The target is ferredoxin: MSHENYQSIIETLHECMSTCNHCYDACLKEDNVKMMAQCIRLDRECADICAYLEQALGRGTPFVPELAQVCADICEACGTECKKHDHDHCQKCAEVCFKCAEECKKLAS

The starting nanobody, numbered sequentially along its chain: QVQLQESGGGLVQPGGSLRLSCAASGTTSSSYGMGWYRQAPGKERELVASILLERFTDYAESVEGRFTISRDNVKNTLYLQMNSLKPEDTAMYYCRDFYYDSWGQGTQVTVSS

The two are predicted to dock like this:
Amino acid sequence: MSHENYQSIIETLHECMSTCNHCYDACLKEDNVKMMAQCIRLDRECADICAYLEQALGRGTPFVPELAQVCADICEACGTECKKHDHDHCQKCAEVCFKCAEECKKLAS
Amino acid sequence: QVQLQESGGGLVQPGGSLRLSCAASGTTSSSYGMGWYRQAPGKERELVASILLERFTDYAESVEGRFTISRDNVKNTLYLQMNSLKPEDTAMYYCRDFYYDSWGQGTQVTVSS
Repeated sequence: MSHENYQSIIETLHECMSTCNHCYDACLKEDNVKMMAQCIRLDRECADICAYLEQALGRGTPFVPELAQVCADICEACGTECKKHDHDHCQKCAEVCFKCAEECKKLAS
Repeated sequence: QVQLQESGGGLVQPGGSLRLSCAASGTTSSSYGMGWYRQAPGKERELVASILLERFTDYAESVEGRFTISRDNVKNTLYLQMNSLKPEDTAMYYCRDFYYDSWGQGTQVTVSS
């Protein structure tokens, strides 16, 4: 399995991790943090799984379909939750998470 | 690109029930997150309920315990079962797909004695 076969999704995973971490921090700075609690939780989950999958792909993991499916599910959940909030950081995060989920679904199949 | 069409609204007395439907057509396989919003005259549109992966549901505090969101993936249809309706529930109800950011045209629910 060639490392270069994953170049595009590794870049997407990295962007998603970075965007979710930024959204996580921005949500903690909102006046009504309690309203953002679900978004904060999912941002962390999404950033963590994207970072892990990026690293696992680089190491040639034998668990690509399984890990990609989990990543897709978490990214879909994070994107859906973030889409509920009108903040710029939430909307940008939702777009990136949905893109990442779509790429991960292709990888899992 | 998904097209959404709501139905099932109408006039009902307080304490009554209605079931709203939202038929989805077009691309359906990537549409895991959906929700119902409502907008009363002079008010901002508000999220009423959402569902993800057929198992993660969330409800506005004002409808919790009275409304139930569900989805039939075979029919590609989202439902909102509304029980114990109150005059405050009077609004235009909209279906939304979060992935495609698509909205239906709405169905009117009117609760009056």

All structures here, and all gains, losses and ties, are computational estimates rather than measurements.

What does p.Asp58Gln do in the binder's CDR2?

Result: Predicted binding is weaker than for the starting design. Asp58 forms a salt bridge with the target's Lys84, despite lying near its negatively charged Glu81. With neutral glutamine, the model finds no reliable binding arrangement, suggesting that the attraction outweighs the repulsion.

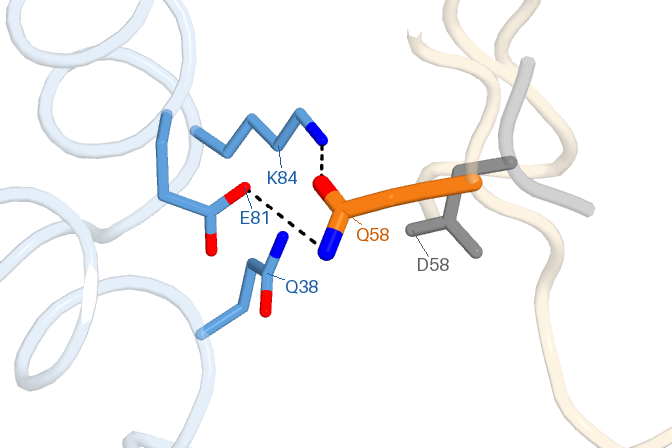
Close-up of p.Asp58Gln near target Glu81 and Lys84, with the old side chain gray, the new one orange and target residues blue. These views use one predicted model apiece and draw its polar contacts as dashes; the discussion ignores those that don't recur across predictions.

How does p.Tyr32His fare in CDR1?

Result: It comes out far ahead in the prediction and becomes the current lead. Tyr32 rests against the target's Glu76 and Lys105, whereas histidine only grazes these and Glu102. Binder Arg96 also no longer sits near the like-charged target Lys83. A smaller ring may suit this charged patch, and less repulsion may help, but the contacts do not fully explain so large a gain.

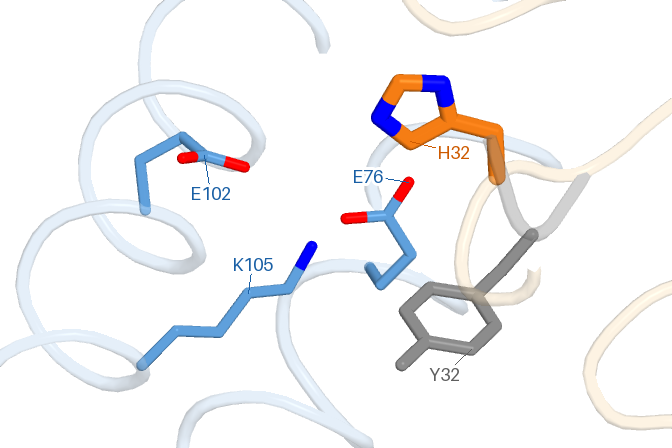
The p.Tyr32His site with target Glu76, Glu102 and Lys105.

What happens when p.Phe98Tyr adds a hydroxyl in CDR3?

Result: The mutation is predicted to be harmless, with no clear gain, so the lead stays. Both rings lie against the target's Thr80, Lys83 and Lys84, probably using the hydrocarbon stretches of the lysines. Binder Asp58 is no longer close to target Glu81, without evident benefit.

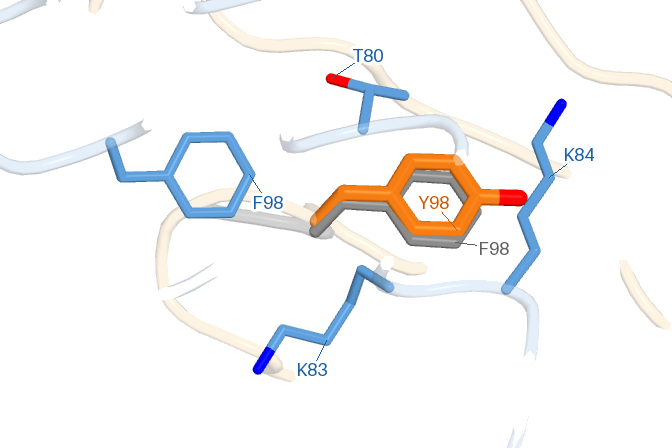
Target Thr80, Lys83 and Lys84 around p.Phe98Tyr.

Next door in CDR3, what is the effect of p.Tyr99Arg?

Result: Predicted binding is about unchanged, and tyrosine is retained. Tyr99 touches the target's Phe98 and Glu102. Arginine keeps the former contact and forms salt bridges with target Glu76 and Glu102, but approaches the positive Lys105. The new attractions may only offset that repulsion and the loss of the ring.

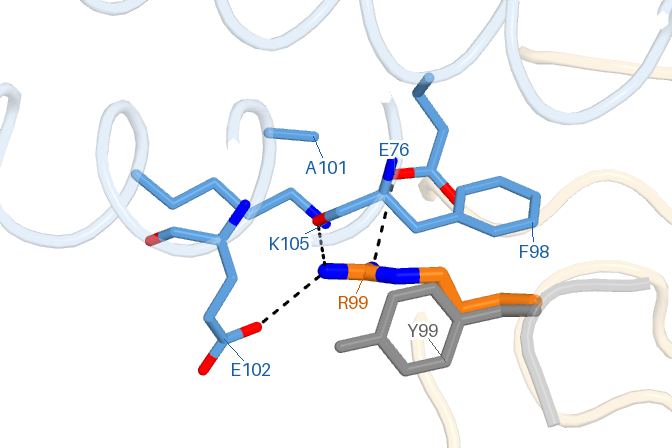
A view of p.Tyr99Arg with target Glu76, Phe98, Glu102 and Lys105.

How does an aromatic residue do in CDR2, with p.Asp58Tyr?

Result: This mutant is much less likely to bind, by the model, than the current lead. Tyrosine cannot reproduce the salt bridge to target Lys84, and no dependable pose emerges. Both replacements remove the negative charge, which points to its importance, and bulk may add to the cost here.

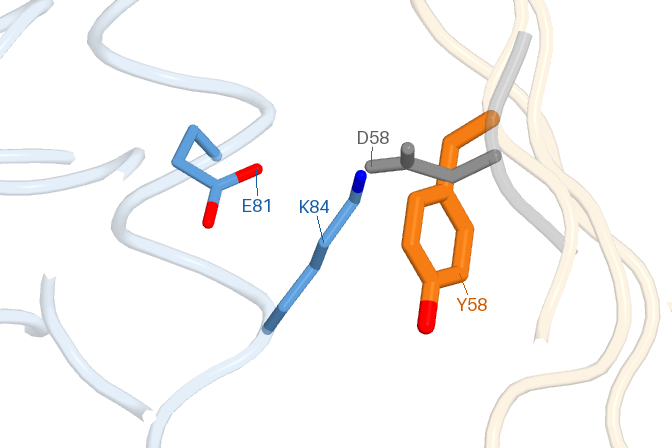
The p.Asp58Tyr site beside target Glu81 and Lys84.

What does p.Tyr99Leu do to CDR3?

Result: It underperforms the lead by a wide margin in silico. Leucine still meets the target's Phe98 but loses tyrosine's contact with Glu102. A short, nonpolar side chain seems poorly suited to a site that is partly aromatic and partly acidic.

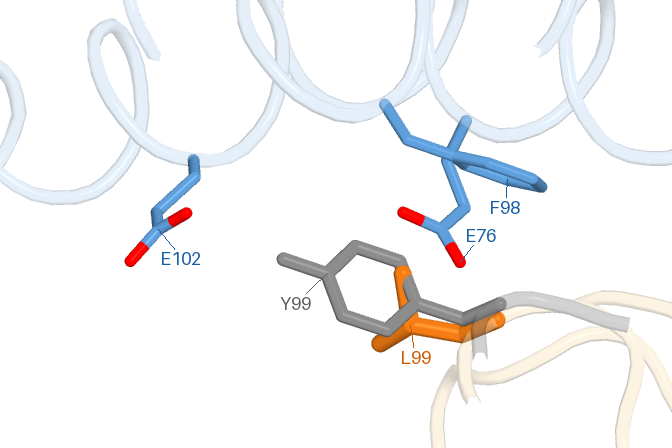
Target Glu76, Phe98 and Glu102 around p.Tyr99Leu.

And a longer, flexible side chain, with p.Tyr99Met?

Result: The mutation is predicted to be harmful. Methionine preserves the contacts with target Phe98 and Glu102, and binder His32 gains a backbone hydrogen bond to target Glu76, so the contacts alone do not explain the loss. Methionine may lack the polar tip that tyrosine and arginine both offer.

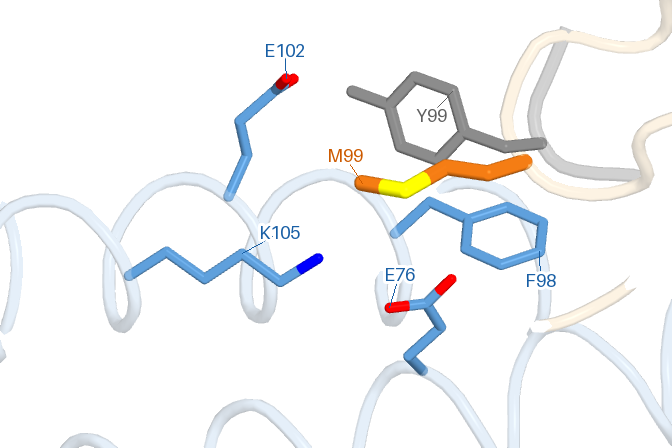
Close-up of p.Tyr99Met with target Glu76, Phe98, Glu102 and Lys105.

What comes of shortening a CDR2 side chain with p.Leu52Val?

Result: Predicted binding is stronger, and this mutant, which also carries His32, becomes the current lead. Leu52 sits against the target's Glu76 and Ala77; valine keeps both and adds Thr80. Its compact, branched shape probably nestles closer to this helical surface.

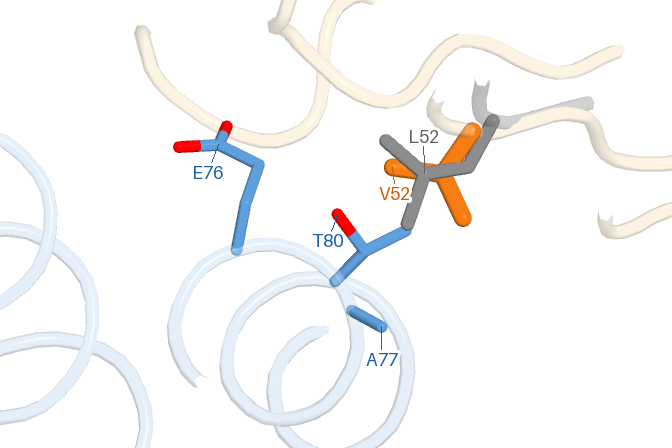
The p.Leu52Val site with target Glu76, Ala77 and Thr80.

How does the new lead respond to p.Phe98Leu in CDR3?

Result: The mutant comes out behind in the prediction. Leucine holds on to target Thr80 and Lys83 but loses Lys84. It is hydrophobic, but apparently not broad enough to cover what the ring does.

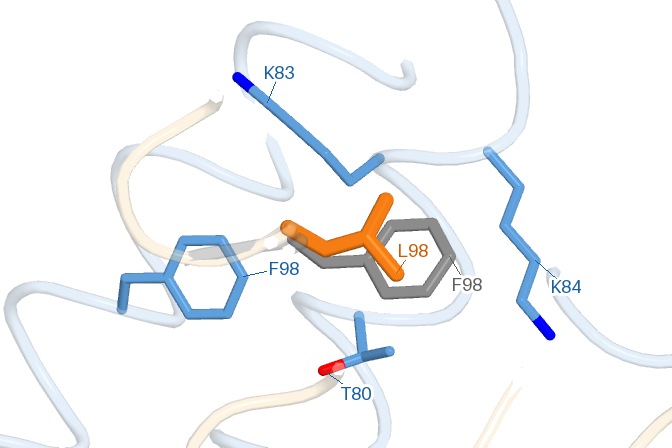
A view of p.Phe98Leu beside target Thr80, Lys83 and Lys84.

What does one extra carbon do in CDR2, with p.Val52Ile?

Result: Isoleucine underperforms valine in silico. It retains target Ala77 and Thr80 but gives up Glu76. Since leucine also trails valine, the site seems to favor a small hydrophobic side chain.

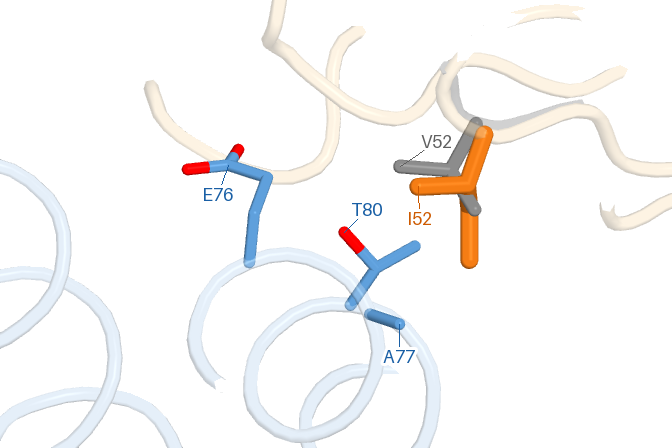
Target Glu76, Ala77 and Thr80 around p.Val52Ile.

How does p.Phe98Tyr fare now that Val52 is present?

Result: It again comes out level in the prediction, and phenylalanine stays. The ring still covers target Thr80, Lys83 and Lys84, and the hydroxyl appears to be tolerated without adding anything.

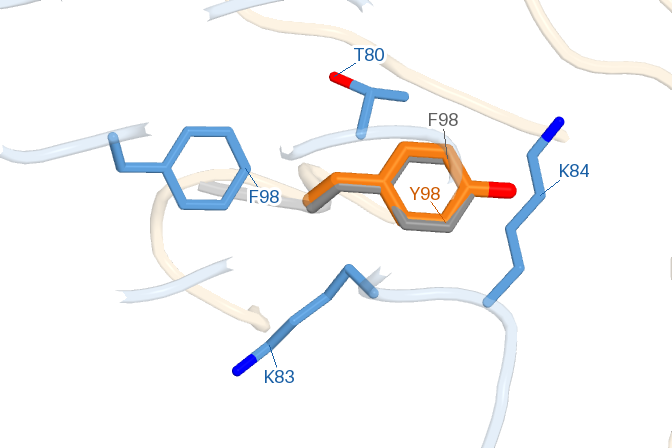
Close-up of p.Phe98Tyr with target Thr80, Lys83 and Lys84.

What about p.Phe98Met at the same position?

Result: This mutant is less likely to bind, by the model. Methionine reaches the same target residues, Thr80, Lys83 and Lys84, and binder Arg96 gains a hydrogen bond to the backbone of target Lys83. The contacts do not account for the drop; a flat, rigid ring may simply fit more snugly than a flexible chain.

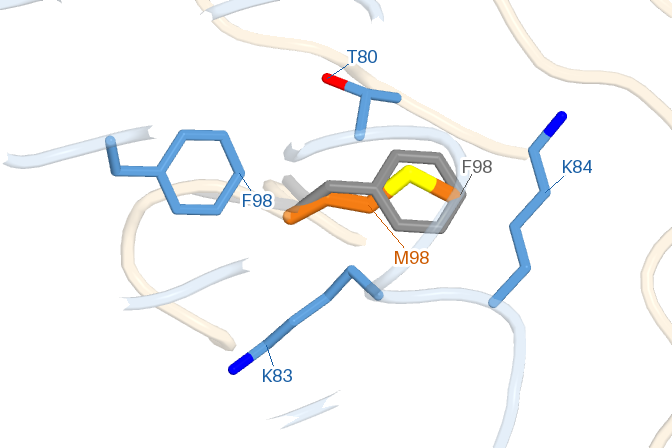
The p.Phe98Met site beside target Thr80, Lys83 and Lys84.

And a small polar residue there, with p.Phe98Thr?

Result: Predicted binding is far weaker. Where phenylalanine spans target Thr80, Lys83 and Lys84, threonine leaves the model unable to place the binder with confidence. The series suggests that this aromatic ring is an anchor of the interface.

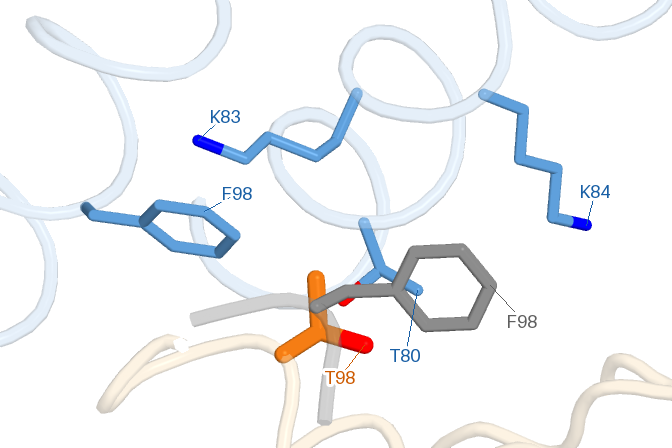
Target Thr80, Lys83 and Lys84 around p.Phe98Thr.

What does p.Tyr99Arg do on the lead carrying Val52?

Result: It is once more predicted to be harmless, and is not carried forward. Arginine touches target Phe98 as tyrosine does, and forms salt bridges with Glu76 and Glu102. This time it is not close to Lys105, so that repulsion cannot by itself explain the tie. The cost of drawing charged groups out of water may cancel the gain.

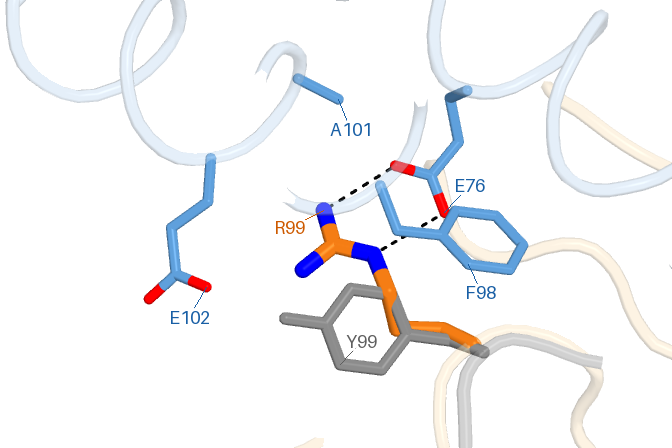
A view of p.Tyr99Arg with target Glu76, Phe98 and Glu102.

Further along CDR3, what is the effect of p.Asp101Ile?

Result: The mutant falls far behind in the prediction. Asp101 lies against the target's Lys83, with which it forms a salt bridge in the starting design. Isoleucine makes no lasting contact with the target. An acidic residue probably suits this lysine, and may also help shape the loop.

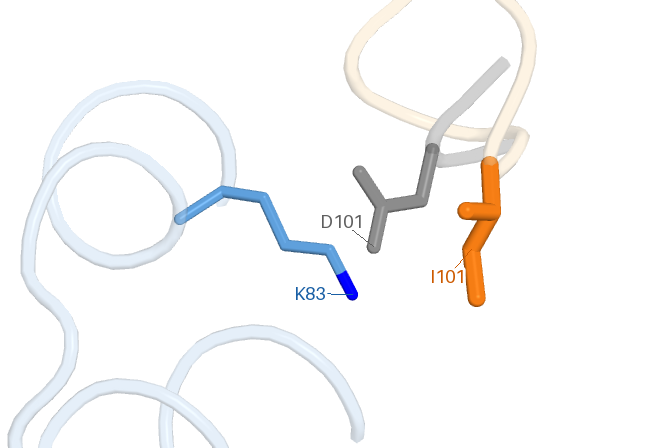
Close-up of p.Asp101Ile with target Lys83.

How does a positive charge do in CDR1, with p.His32Lys?

Result: It is predicted to be harmful. In the current lead, histidine only brushes target Glu76 and Glu102. Lysine presses against Glu76 without forming a salt bridge and comes near target Lys105, so it likely incurs repulsion with little in return.

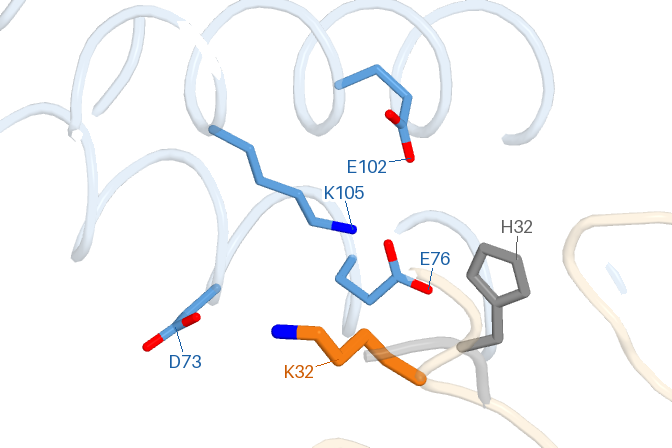
The p.His32Lys site with target Glu76, Glu102 and Lys105.

What happens when p.Tyr99Leu is combined with Val52?

Result: Predicted binding is weaker than the lead's, though the gap is smaller than before. Leucine again keeps target Phe98 and loses Glu102, supporting the idea that this position needs both reach and some polarity.

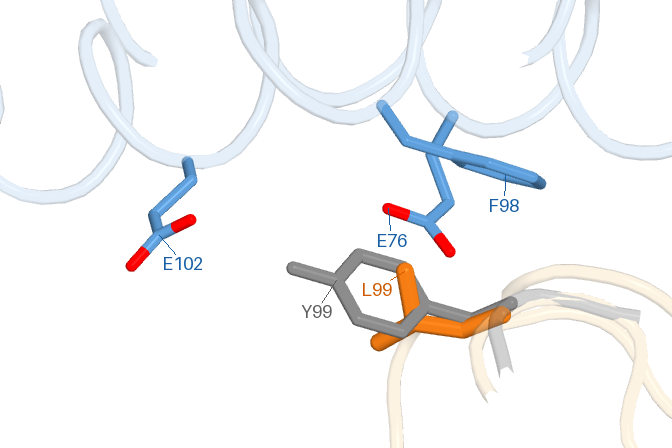
Target Glu76, Phe98 and Glu102 around p.Tyr99Leu.

What does a polar side chain do in CDR2, with p.Val52Gln?

Result: The mutant underperforms heavily in silico. Of valine's target contacts, Glu76, Ala77 and Thr80, glutamine keeps only Ala77. It is probably too long and too polar for a spot centered on an alanine methyl group.

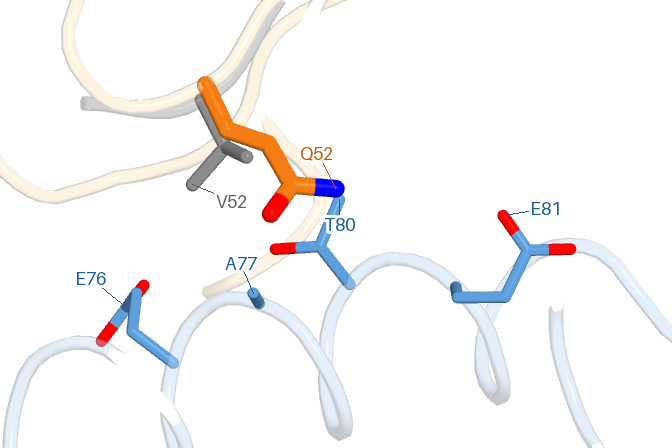
A view of p.Val52Gln with target Glu76, Ala77 and Thr80.

Nearby in CDR2, how does p.Ser50Phe fare?

Result: It is much less likely to bind, by the model. Ser50 hydrogen-bonds to the target's Lys84, while phenylalanine merely leans against it. Binder Asp58 also loses its salt bridge to Lys84 and its proximity to Glu81. The bulky ring appears to disrupt the polar arrangement around that lysine.

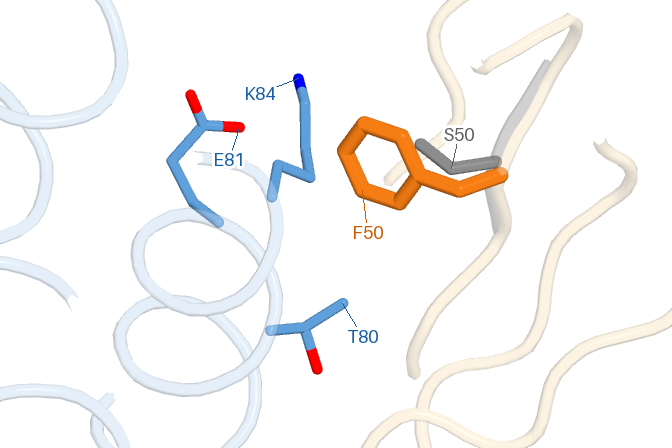
Close-up of p.Ser50Phe with target Thr80, Glu81 and Lys84.

The best design overall carries p.Tyr32His and p.Leu52Val, and comes out far ahead of the start in the prediction, with a confidently modelled interface: QVQLQESGGGLVQPGGSLRLSCAASGTTSSSHGMGWYRQAPGKERELVASIVLERFTDYAESVEGRFTISRDNVKNTLYLQMNSLKPEDTAMYYCRDFYYDSWGQGTQVTVSS

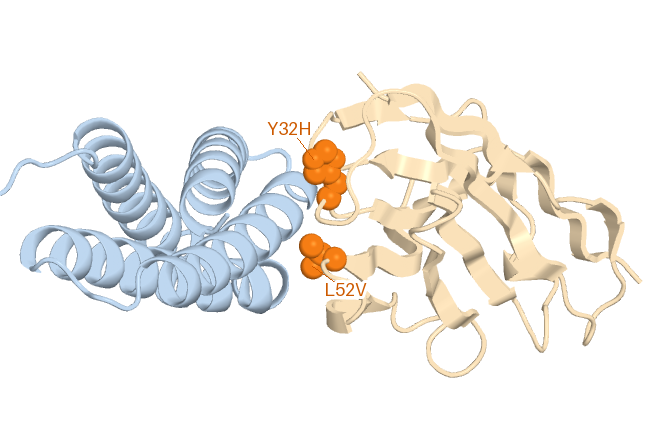
The whole final complex, with the target pale blue, the binder pale orange and the side chains that differ from the start as orange spheres.

What does this target want from a binder?

The predictions favor polar partners for the lysines on its helical face. Target Lys84 takes a hydrogen bond from the binder's small Ser50 and a salt bridge from Asp58, while target Lys83 is met by Asp101. Binder position 98 needs an aromatic ring, phenylalanine or tyrosine, across target Thr80 and both lysines. Position 99 does best with tyrosine or arginine, reaching target Phe98 and Glu102. Compact valine is preferred at position 52, over target Ala77, and histidine at position 32, where contact is light. Binder Ser31, Leu47 and Leu53 also contact target Lys105, Lys84 and Asp73, respectively, but are untested.

The predictions argue against removing the binder's acids at 58 and 101, adding bulk at 50 or 52, losing the ring at 98, and placing leucine or methionine at 99 or lysine at 32. An extra salt bridge or hydrogen bond does not by itself ensure stronger predicted binding.